Designing a minibinder against a Vagococcus PadR family transcriptional regulator

The target was a PadR family transcriptional regulator from Vagococcus.

Target sequence: MKENKKNNSQGRKRGRKVDSYLLLFLAKKDCYGGELVTMCEELIPNNQFDSAMVYRTLKKLGEESAIISSYKEVDTKMIRFYSMTEYGRTLLQECKKNVLSNIENLNFFLEEYEKLEE

Starting binder sequence: SKMERIERLEDQFLRAEERVLERDARARAAYAASGDEELLRRNARRTRFAFAVVEDYYPMELSRVLSQ

Predicted structure:
Amino acid sequence: MKENKKNNSQGRKRGRKVDSYLLLFLAKKDCYGGELVTMCEELIPNNQFDSAMVYRTLKKLGEESAIISSYKEVDTKMIRFYSMTEYGRTLLQECKKNVLSNIENLNFFLEEYEKLEE
Amino acid sequence: SKMERIERLEDQFLRAEERVLERDARARAAYAASGDEELLRRNARRTRFAFAVVEDYYPMELSRVLSQ
């Protein structure tokens, strides 16, 4: 039975990683939701974030006031864009710190593993 | 007024988004219970299409309102 691999219960942990990438992409420019999904698929190596994770995370970030939405006319269409707020920028800085910390932990694991091969 | 119409369209987007996310959550629960990988893949395609429709419909409605 494969459902116990925590794919469903781990979606929130992936969503937190999704937070970091969405804030990173929005720091570069305003984006619409479908654009962010495509950016995850095309730019993140080994991407596992699907549309539902992206939109769920955008909803959460909006509720936290880390991003806001607005409407822009592009050609003959009004498109819903997301923009990062100043608070969102502070969260992105914390994301960077967390990533650096995790890299240190992963390096420790690899070093200890190599000791087993001695 | 146009502002009231825009507010209604925003509410429609938020409600549609919520419904799509709820349907996705139910499909993931069904996957967790069955282990059916095809169900998970079909849900991912359906969910992406649903969001494309929501984004396309809402901008078109808003543009129509603003052009009046």
């Amino acid at each position: 039975m494969k459902e116990n691999k925590k794919n469903n219960s781990q979606g929130r942990k992936r969503g937190r990683k999704v937070d970091s990438y969405l804030l990173l992409f929005l720091a570069k420019k305003d984006c619409y939701g479908g654009e962010l999904v495509t950016m995850c698929e095309e730019l993140i190596p080994n991407n596992q974030f699907d549309s539902a994770m992206v939109y769920r995370t955008l909803k959460k970030l909006g509720e936290e006031s880390a991003i806001i939405s607005s409407y822009k006319e592009v050609d003959t269409k009004m498109i819903r864009f997301y923009s990062m707020t100043e608070y969102g920028r502070t969260l992105l800085q914390e994301c960077k710190k967390n990533v650096l910390s995790n890299i240190e932990n992963l390096n420790f694991f690899l070093e200890e593993y190599e000791k087993l091969e001695e | 007024s146009k502002m009231e119409r825009i507010e209604r369209l925003e509410d429609q987007f938020l409600r549609a988004e919520e419904r799509v996310l709820e349907r996705d959550a139910r499909a993931r629960a069904a996957y967790a219970a069955s282990g059916d990988e095809e169900l998970l893949r079909r849900n991912a395609r359906r969910t992406r299409f649903a969001f494309a429709v929501v984004e396309d419909y809402y901008p078109m409605e808003l543009s129509r309102v603003l052009s009046q």

All structures and binding outcomes here are computed predictions, and none was measured in an experiment.

The first mutant, E10M/A32P/R48M/Y58R, came out far behind the starting design in the prediction. Binder E10, on the first helix, had hydrogen-bonded to target Y71 and formed a salt bridge with target R80, while binder R48, on the second helix, had paired with target E41. Methionine can replace neither charge, and proline at 32 may have disturbed the first helix. The mutant could not be placed reliably on the target, so these explanations are inferences.

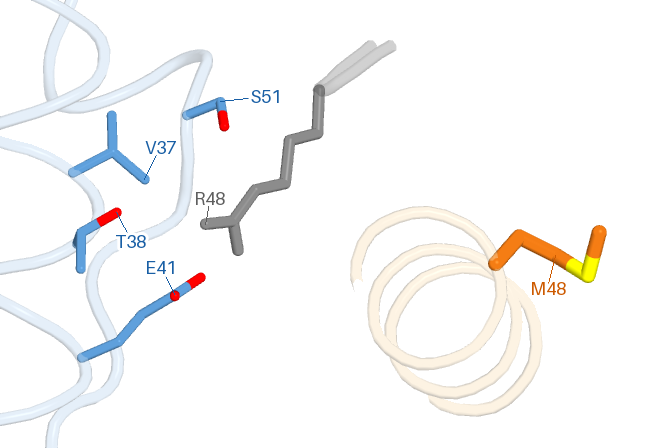
R48M overlaid on the earlier pose near target V37, T38, E41 and S51, with the old side chain gray, the new one orange and target residues blue. Each close-up shows one of several predicted models, with close polar atoms joined by dashes; the text counts only contacts that most of the models share.

T47V/E55L was predicted to impair binding severely and gave no dependable pose. Binder T47 had rested against target A52, and binder E55 had hydrogen-bonded to target Y55 and the backbone of target G33 and G34. Valine is close to threonine in shape, so the likelier cost was leucine's inability to make those bonds.

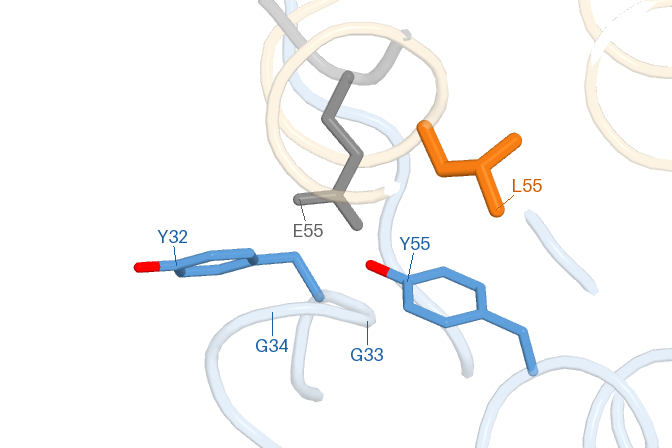
E55L overlaid on the earlier pose near target Y32, G33, G34 and Y55.

With F13I/E55T, the binder came out behind in the prediction, and its placement was uncertain. Isoleucine removed the ring that had lain against target R80. Threonine kept position 55 polar but was probably too short to reach glutamate's partners.

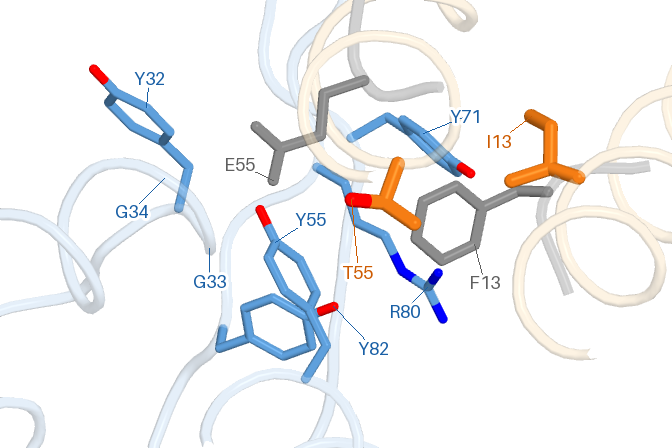
E55T and F13I with target Y32, G33, G34, Y55, Y71, R80 and Y82.

L14M/L21F/D24N/E55R fell far behind in the prediction, with no settled pose. Binder L14 had only grazed the target, but L21 had packed against target A52 and R56, and D24 had formed a salt bridge with that arginine. The mutant added bulk at 21, neutralized 24 and reversed the charge at 55, any of which could have hurt.

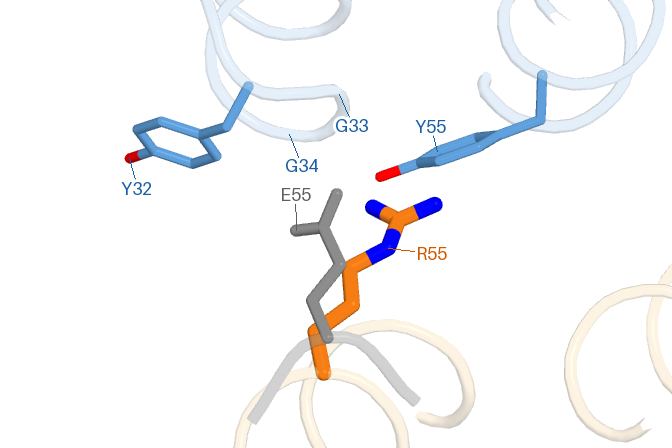
E55R overlaid on the earlier pose near target Y32, G33, G34 and Y55.

The mutant D24F/A32P was predicted to impair binding greatly, and its position was unresolved. Phenylalanine put a large nonpolar ring where binder D24 had touched target A52 and paired with target R56. Binder A32 had no steady contact, so any harm from proline probably came through the helix itself.

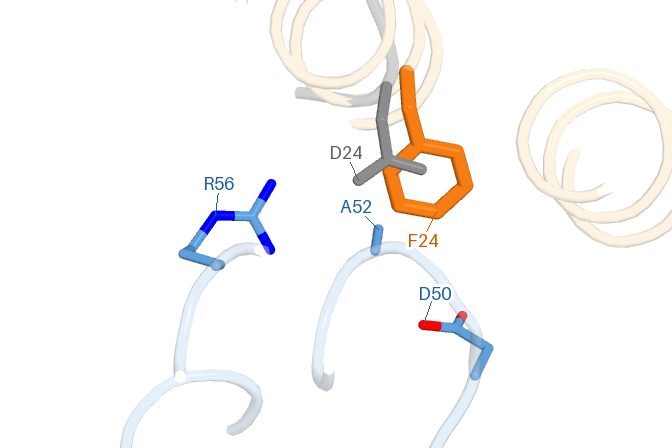
D24F overlaid on the earlier pose near target D50, A52 and R56.

E10R/E17S came out far behind in the prediction, without a reliable pose. Arginine at binder position 10 would turn the attraction to target R80 into repulsion. Serine removed another acid, although binder E17 had only brushed target Y55, K59 and Y82.

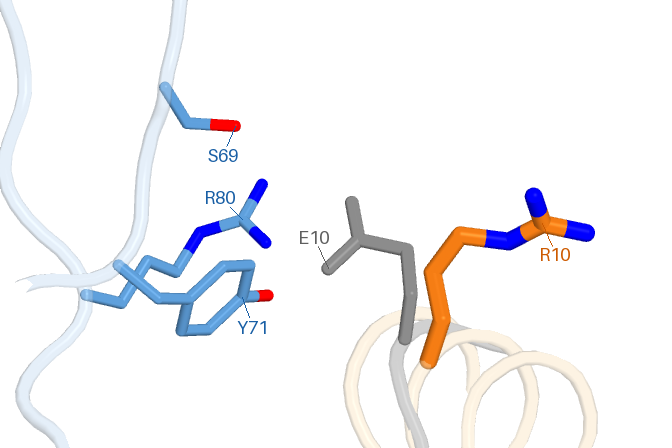
E10R overlaid on the earlier pose near target S69, Y71 and R80.

For E10Q/E17R/D24N/F51M, the prediction was much weaker binding and no clear placement. The amides at binder positions 10 and 24 could still hydrogen-bond but lacked the charge to pair with target R80 and R56. Arginine at 17 brought positive charge near target K59, and methionine replaced the ring that had packed on target S51 and Y55.

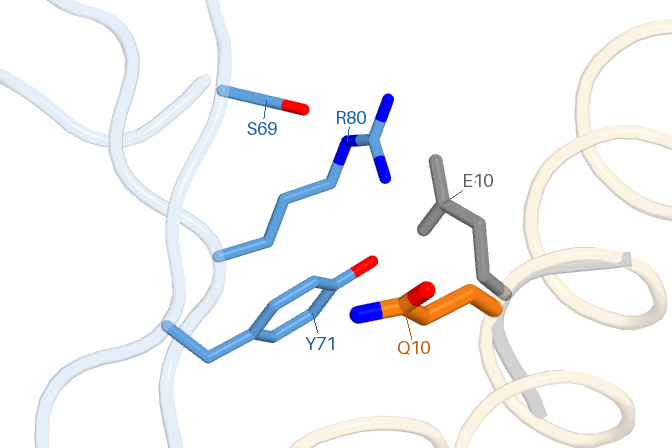
E10Q overlaid on the earlier pose near target S69, Y71 and R80.

R28E/P59G came out about level with the starting design in the prediction, with a shifted pose. Binder R28 had paired with target D50 while lying near the like-charged target R56; glutamate instead faced D50 with an unfavorable charge, as binder D24 now did too. On the second helix, glycine gave up proline's packing on target M78 but formed a backbone-to-backbone hydrogen bond with it. Binder R48 also gained packing on target V37, while binder E55 lost its bond to target G33. Gains and losses may have cancelled, and neither mutation was kept.

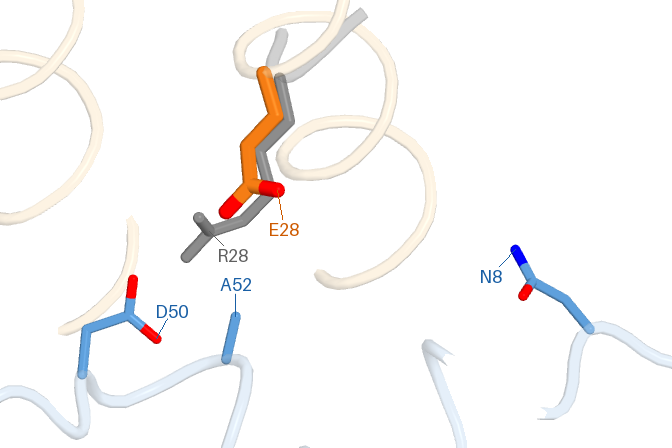
R28E with target N8, D50 and A52.

E10D/F13L/E17S/P59S was predicted to impair binding sharply and left the pose undetermined. Aspartate preserved the binder's charge beside target R80, but leucine removed the neighboring ring. The serines took away an acid at 17 and proline's packing on target M78. The share of each mutation could not be separated.

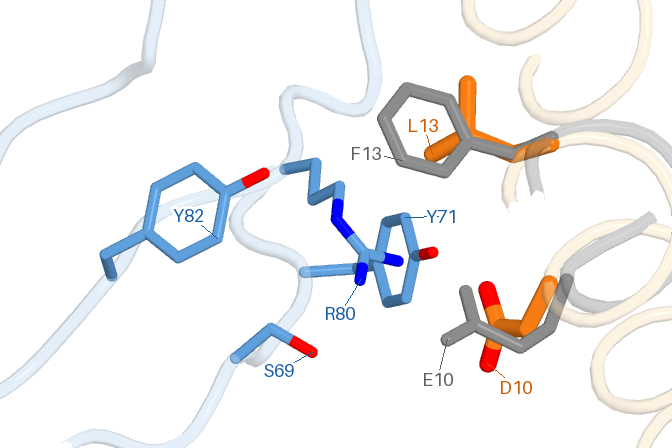
E10D and F13L overlaid on the earlier pose near target S69, Y71, R80 and Y82.

E17S/R48K/F51L/S63D also lacked a dependable pose and came out far behind in the prediction. Lysine kept the binder's charge opposite target E41 with a different reach, and leucine offered target S51 and Y55 a smaller side chain. Binder S63 had hydrogen-bonded to the backbone of target T76, a role aspartate might fill poorly. This was the third unsuccessful mutant containing E17S, though it was never tested alone.

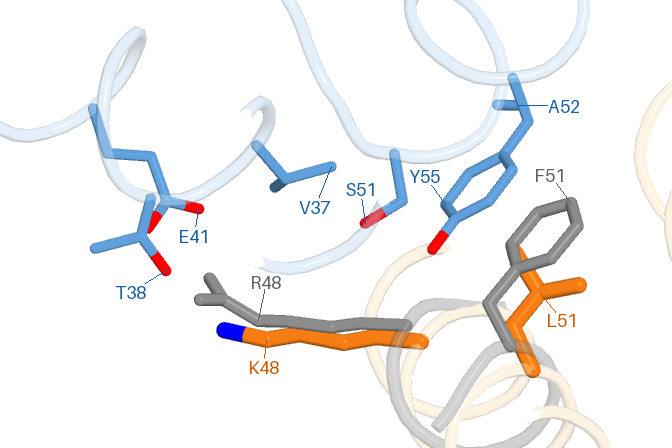
R48K and F51L overlaid on the earlier pose near target V37, T38, E41, S51, A52 and Y55.

E10D/F13Y was predicted to improve binding greatly and became the best design so far. Binder D10 kept the hydrogen bond to target Y71 and the salt bridge to target R80, and now also packed on Y71. Binder Y13 lay against both residues, where phenylalanine had packed only on R80. Farther along the helix, binder L14 packed on R80, and binder E17 and E18 formed salt bridges with target R80 and K59, respectively, although binder E55 lost its packing on target Y55. The shorter acid may have let the first helix sit closer, but E10D had also appeared in a poor mutant, so the credit belongs to the pair.

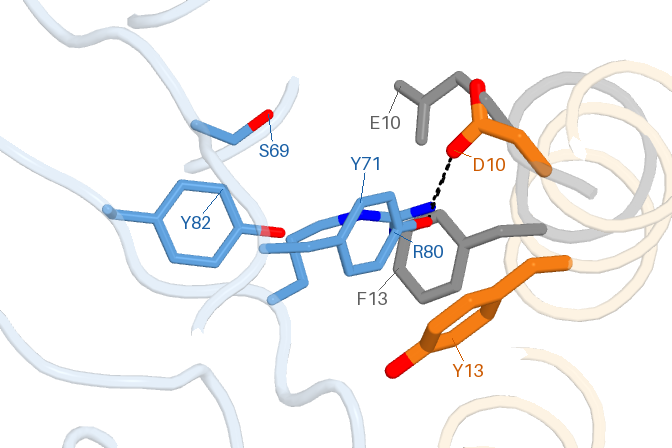
E10D and F13Y with target S69, Y71, R80 and Y82.

Built on that design, A44I/F51A/P59E/L62H came out far behind in the prediction and could not be placed with confidence. Binder A44 had hardly touched target D50, but alanine at 51 removed most of the side chain packed on target S51 and Y55. Binder P59 had packed on target K77 and I79, and binder L62 on target Y71 and M78. Polar replacements probably suited these strand contacts poorly.

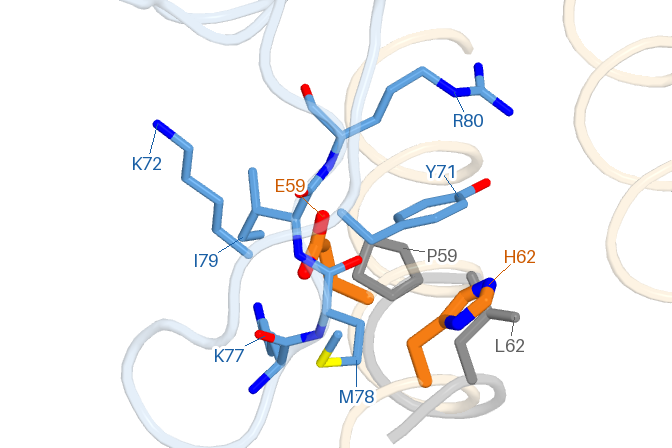
P59E and L62H overlaid on the earlier pose near target Y71, K77, M78 and I79.

A large loss of binding was predicted for E18R/F51L/P59F/M60Y, whose pose was unreliable. Arginine reversed the binder charge that had paired with target K59, and leucine trimmed position 51. The new rings at 59 and 60 may have crowded the place where the binder lay against target K77 and hydrogen-bonded to the backbone of target M78.

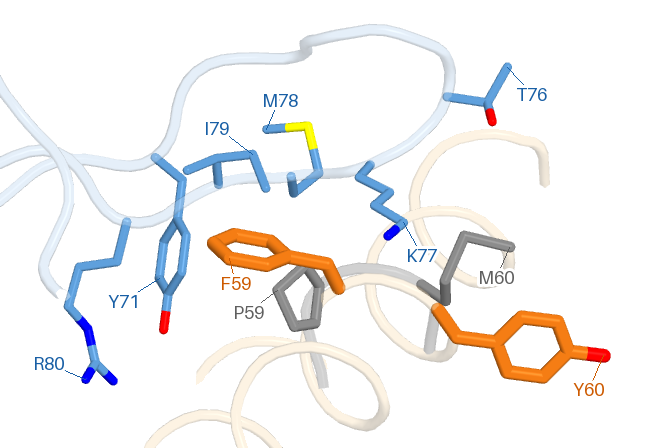
P59F and M60Y overlaid on the earlier pose near target K77, M78 and I79.

A44E/L66V came out ahead in the prediction, and both mutations were carried forward. The contacts explain this poorly: binder E44 put a like charge near target D50, and valine only grazed target M78, on which leucine had packed. The one gain was a hydrogen bond involving backbone between binder L21 and target R56.

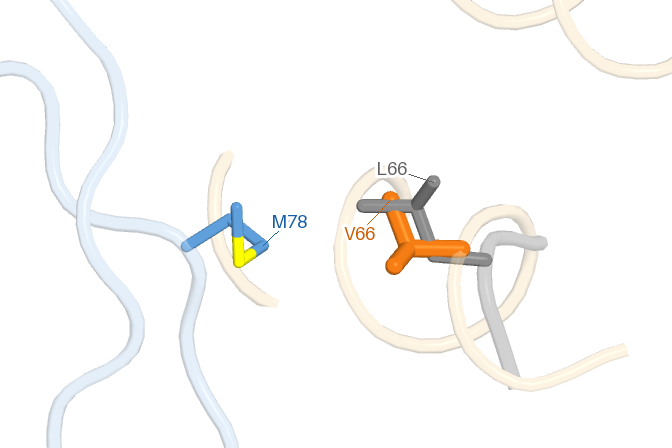
L66V with target M78.

D10E/Y13F/L14E/F51L was predicted to impair binding heavily relative to the best design so far. Restoring the original residues at 10 and 13 all but removed their contact with target Y71. Binder E14 formed a salt bridge with target R80, but positions 10 and 17 lost theirs. Binder L51 still packed on target S51 and Y55, and binder E44 gained hydrogen bonds to S51, so the damage probably lay mainly around Y71 and R80.

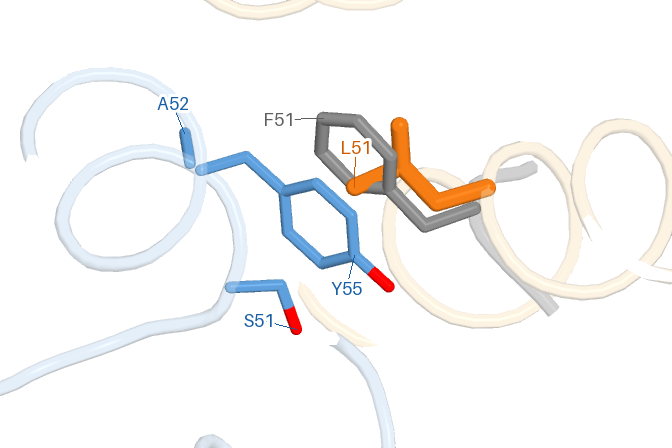
F51L with target S51, A52 and Y55.

The mutant R28K/F51L/Y58F/P59G was predicted to improve binding and became the best design so far. Binder K28 kept the salt bridge to target D50, though it sat near target R56. Binder G59 retained the backbone bond to target M78 without proline's packing, and F58, like the tyrosine before it, made no steady contact. Binder L51 packed on target Y55 but no longer on target S51, where binder E44 gained packing and hydrogen bonds. Those bonds had appeared with F51L in the previous mutant too, suggesting that leucine made room for them. The gain came despite binder T47 losing target A52 and binder E55 losing contacts with target Y32 and G33, and no single mutation can be credited.

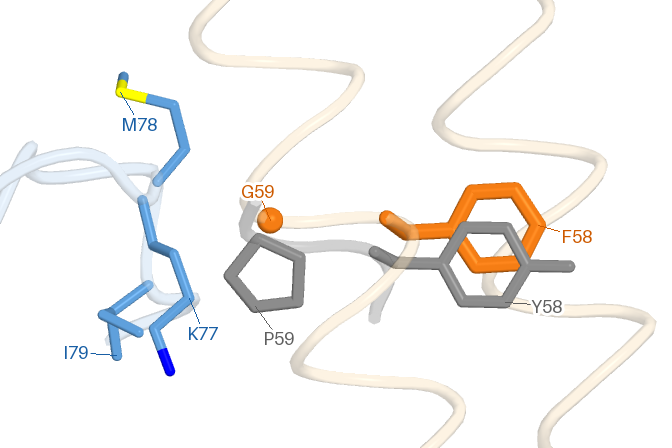
P59G and Y58F with target K77, M78 and I79.

E44H/L51Q/E55K/S63P came out far behind in the prediction, with no trustworthy pose. It replaced the binder glutamate bonded to target S51, made the contact with target Y55 polar, and reversed the charge of binder E55, by then only lightly engaged. Proline could also have kinked the second helix, and it removed the serine that had hydrogen-bonded to target E73 and T76.

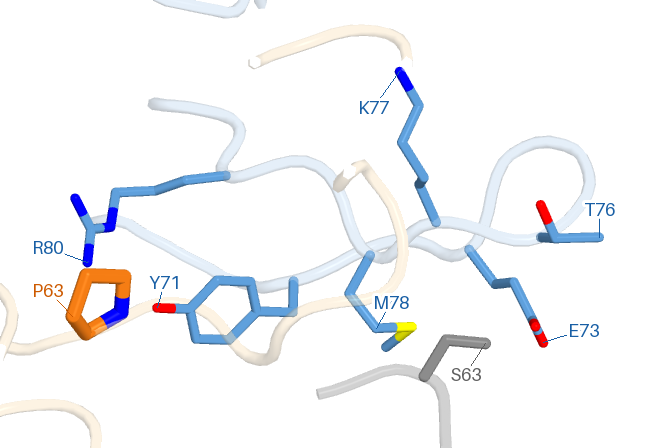
S63P overlaid on the earlier pose near target E73, T76, K77 and M78.

Binding was predicted to be impaired by E18D/L62V, although both shortened side chains kept their partners: target K59 for binder D18, and target Y71 and M78 for binder V62. Binder L51 regained target S51, but binder Y13 lost its packing on Y71, E17 its salt bridge to target R80, and M60 its packing on target K77. The shorter residues may have held their contacts at their neighbors' expense.

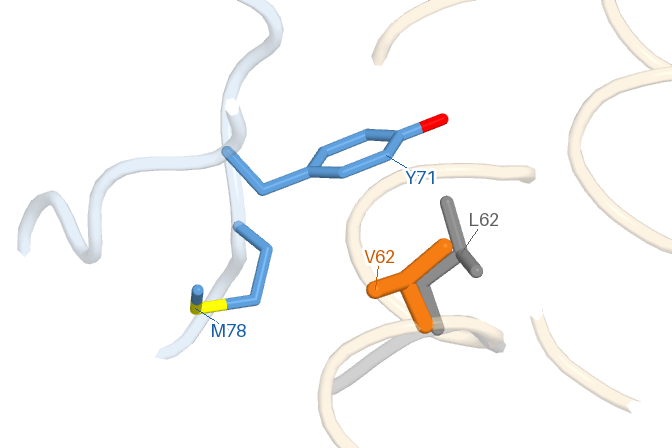
L62V with target Y71 and M78.

L21W/D24L was predicted to impair binding severely and yielded no reliable placement. Binder L21 had fitted against target A52, Y55 and R56, where tryptophan was probably too large. Leucine at 24 removed the salt bridge to target R56, as every other replacement there had done.

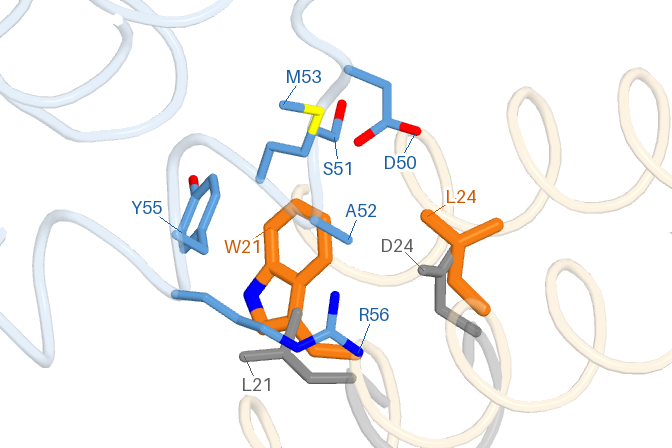
L21W and D24L overlaid on the earlier pose near target D50, A52, Y55 and R56.

The best design overall carried E10D/F13Y/R28K/A44E/F51L/Y58F/P59G/L66V. It came out far ahead of the start in the prediction, with a confidently modelled interface.

Final binder sequence: SKMERIERLDDQYLRAEERVLERDARAKAAYAASGDEELLRRNERRTRFALAVVEDYFGMELSRVVSQ

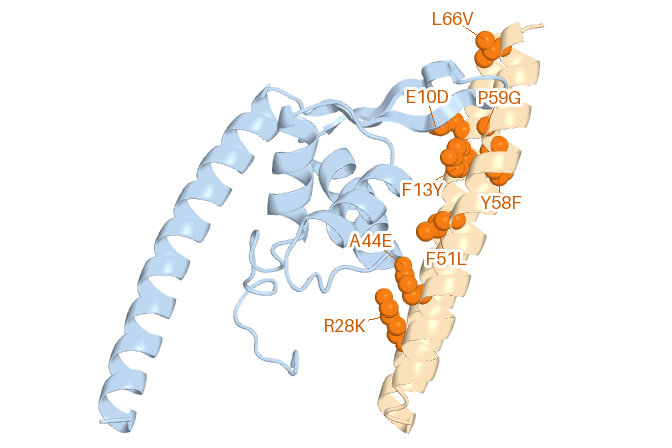
The final complex, with the target pale blue, the binder pale orange and side chains that differ from the start shown as orange spheres.

Along the binder's first helix, the predictions favored acids facing the target's basic residues. The largest gain came from D10 together with Y13, engaging target Y71 and R80, with support from binder L14 and E17. Binder E18 paired with target K59, binder D24 with target R56, and a basic residue at 28 with target D50. Between them, a medium-sized hydrophobic residue, L21, fitted against target A52, Y55 and R56.

Along the second helix, the favored design used E44 to hydrogen-bond to target S51, R48 to pair with target E41, and L51 to cover target Y55. Against the target's strands, it placed D56 and M60 at target K77, glycine or proline at 59 for the backbone bond to target M78, L62 on target Y71 and M78, and S63 at target E73 and T76.

The predictions disfavored mutants that removed the acid at binder position 10, 17, 18 or 24, put large rings at 21, 24, 59 or 60, or introduced proline at 32 or 63. Every mutant replacing binder E55 also fell behind, even after its contacts had faded. Because mutations were always tested in groups, these preferences apply most firmly to the combinations tried.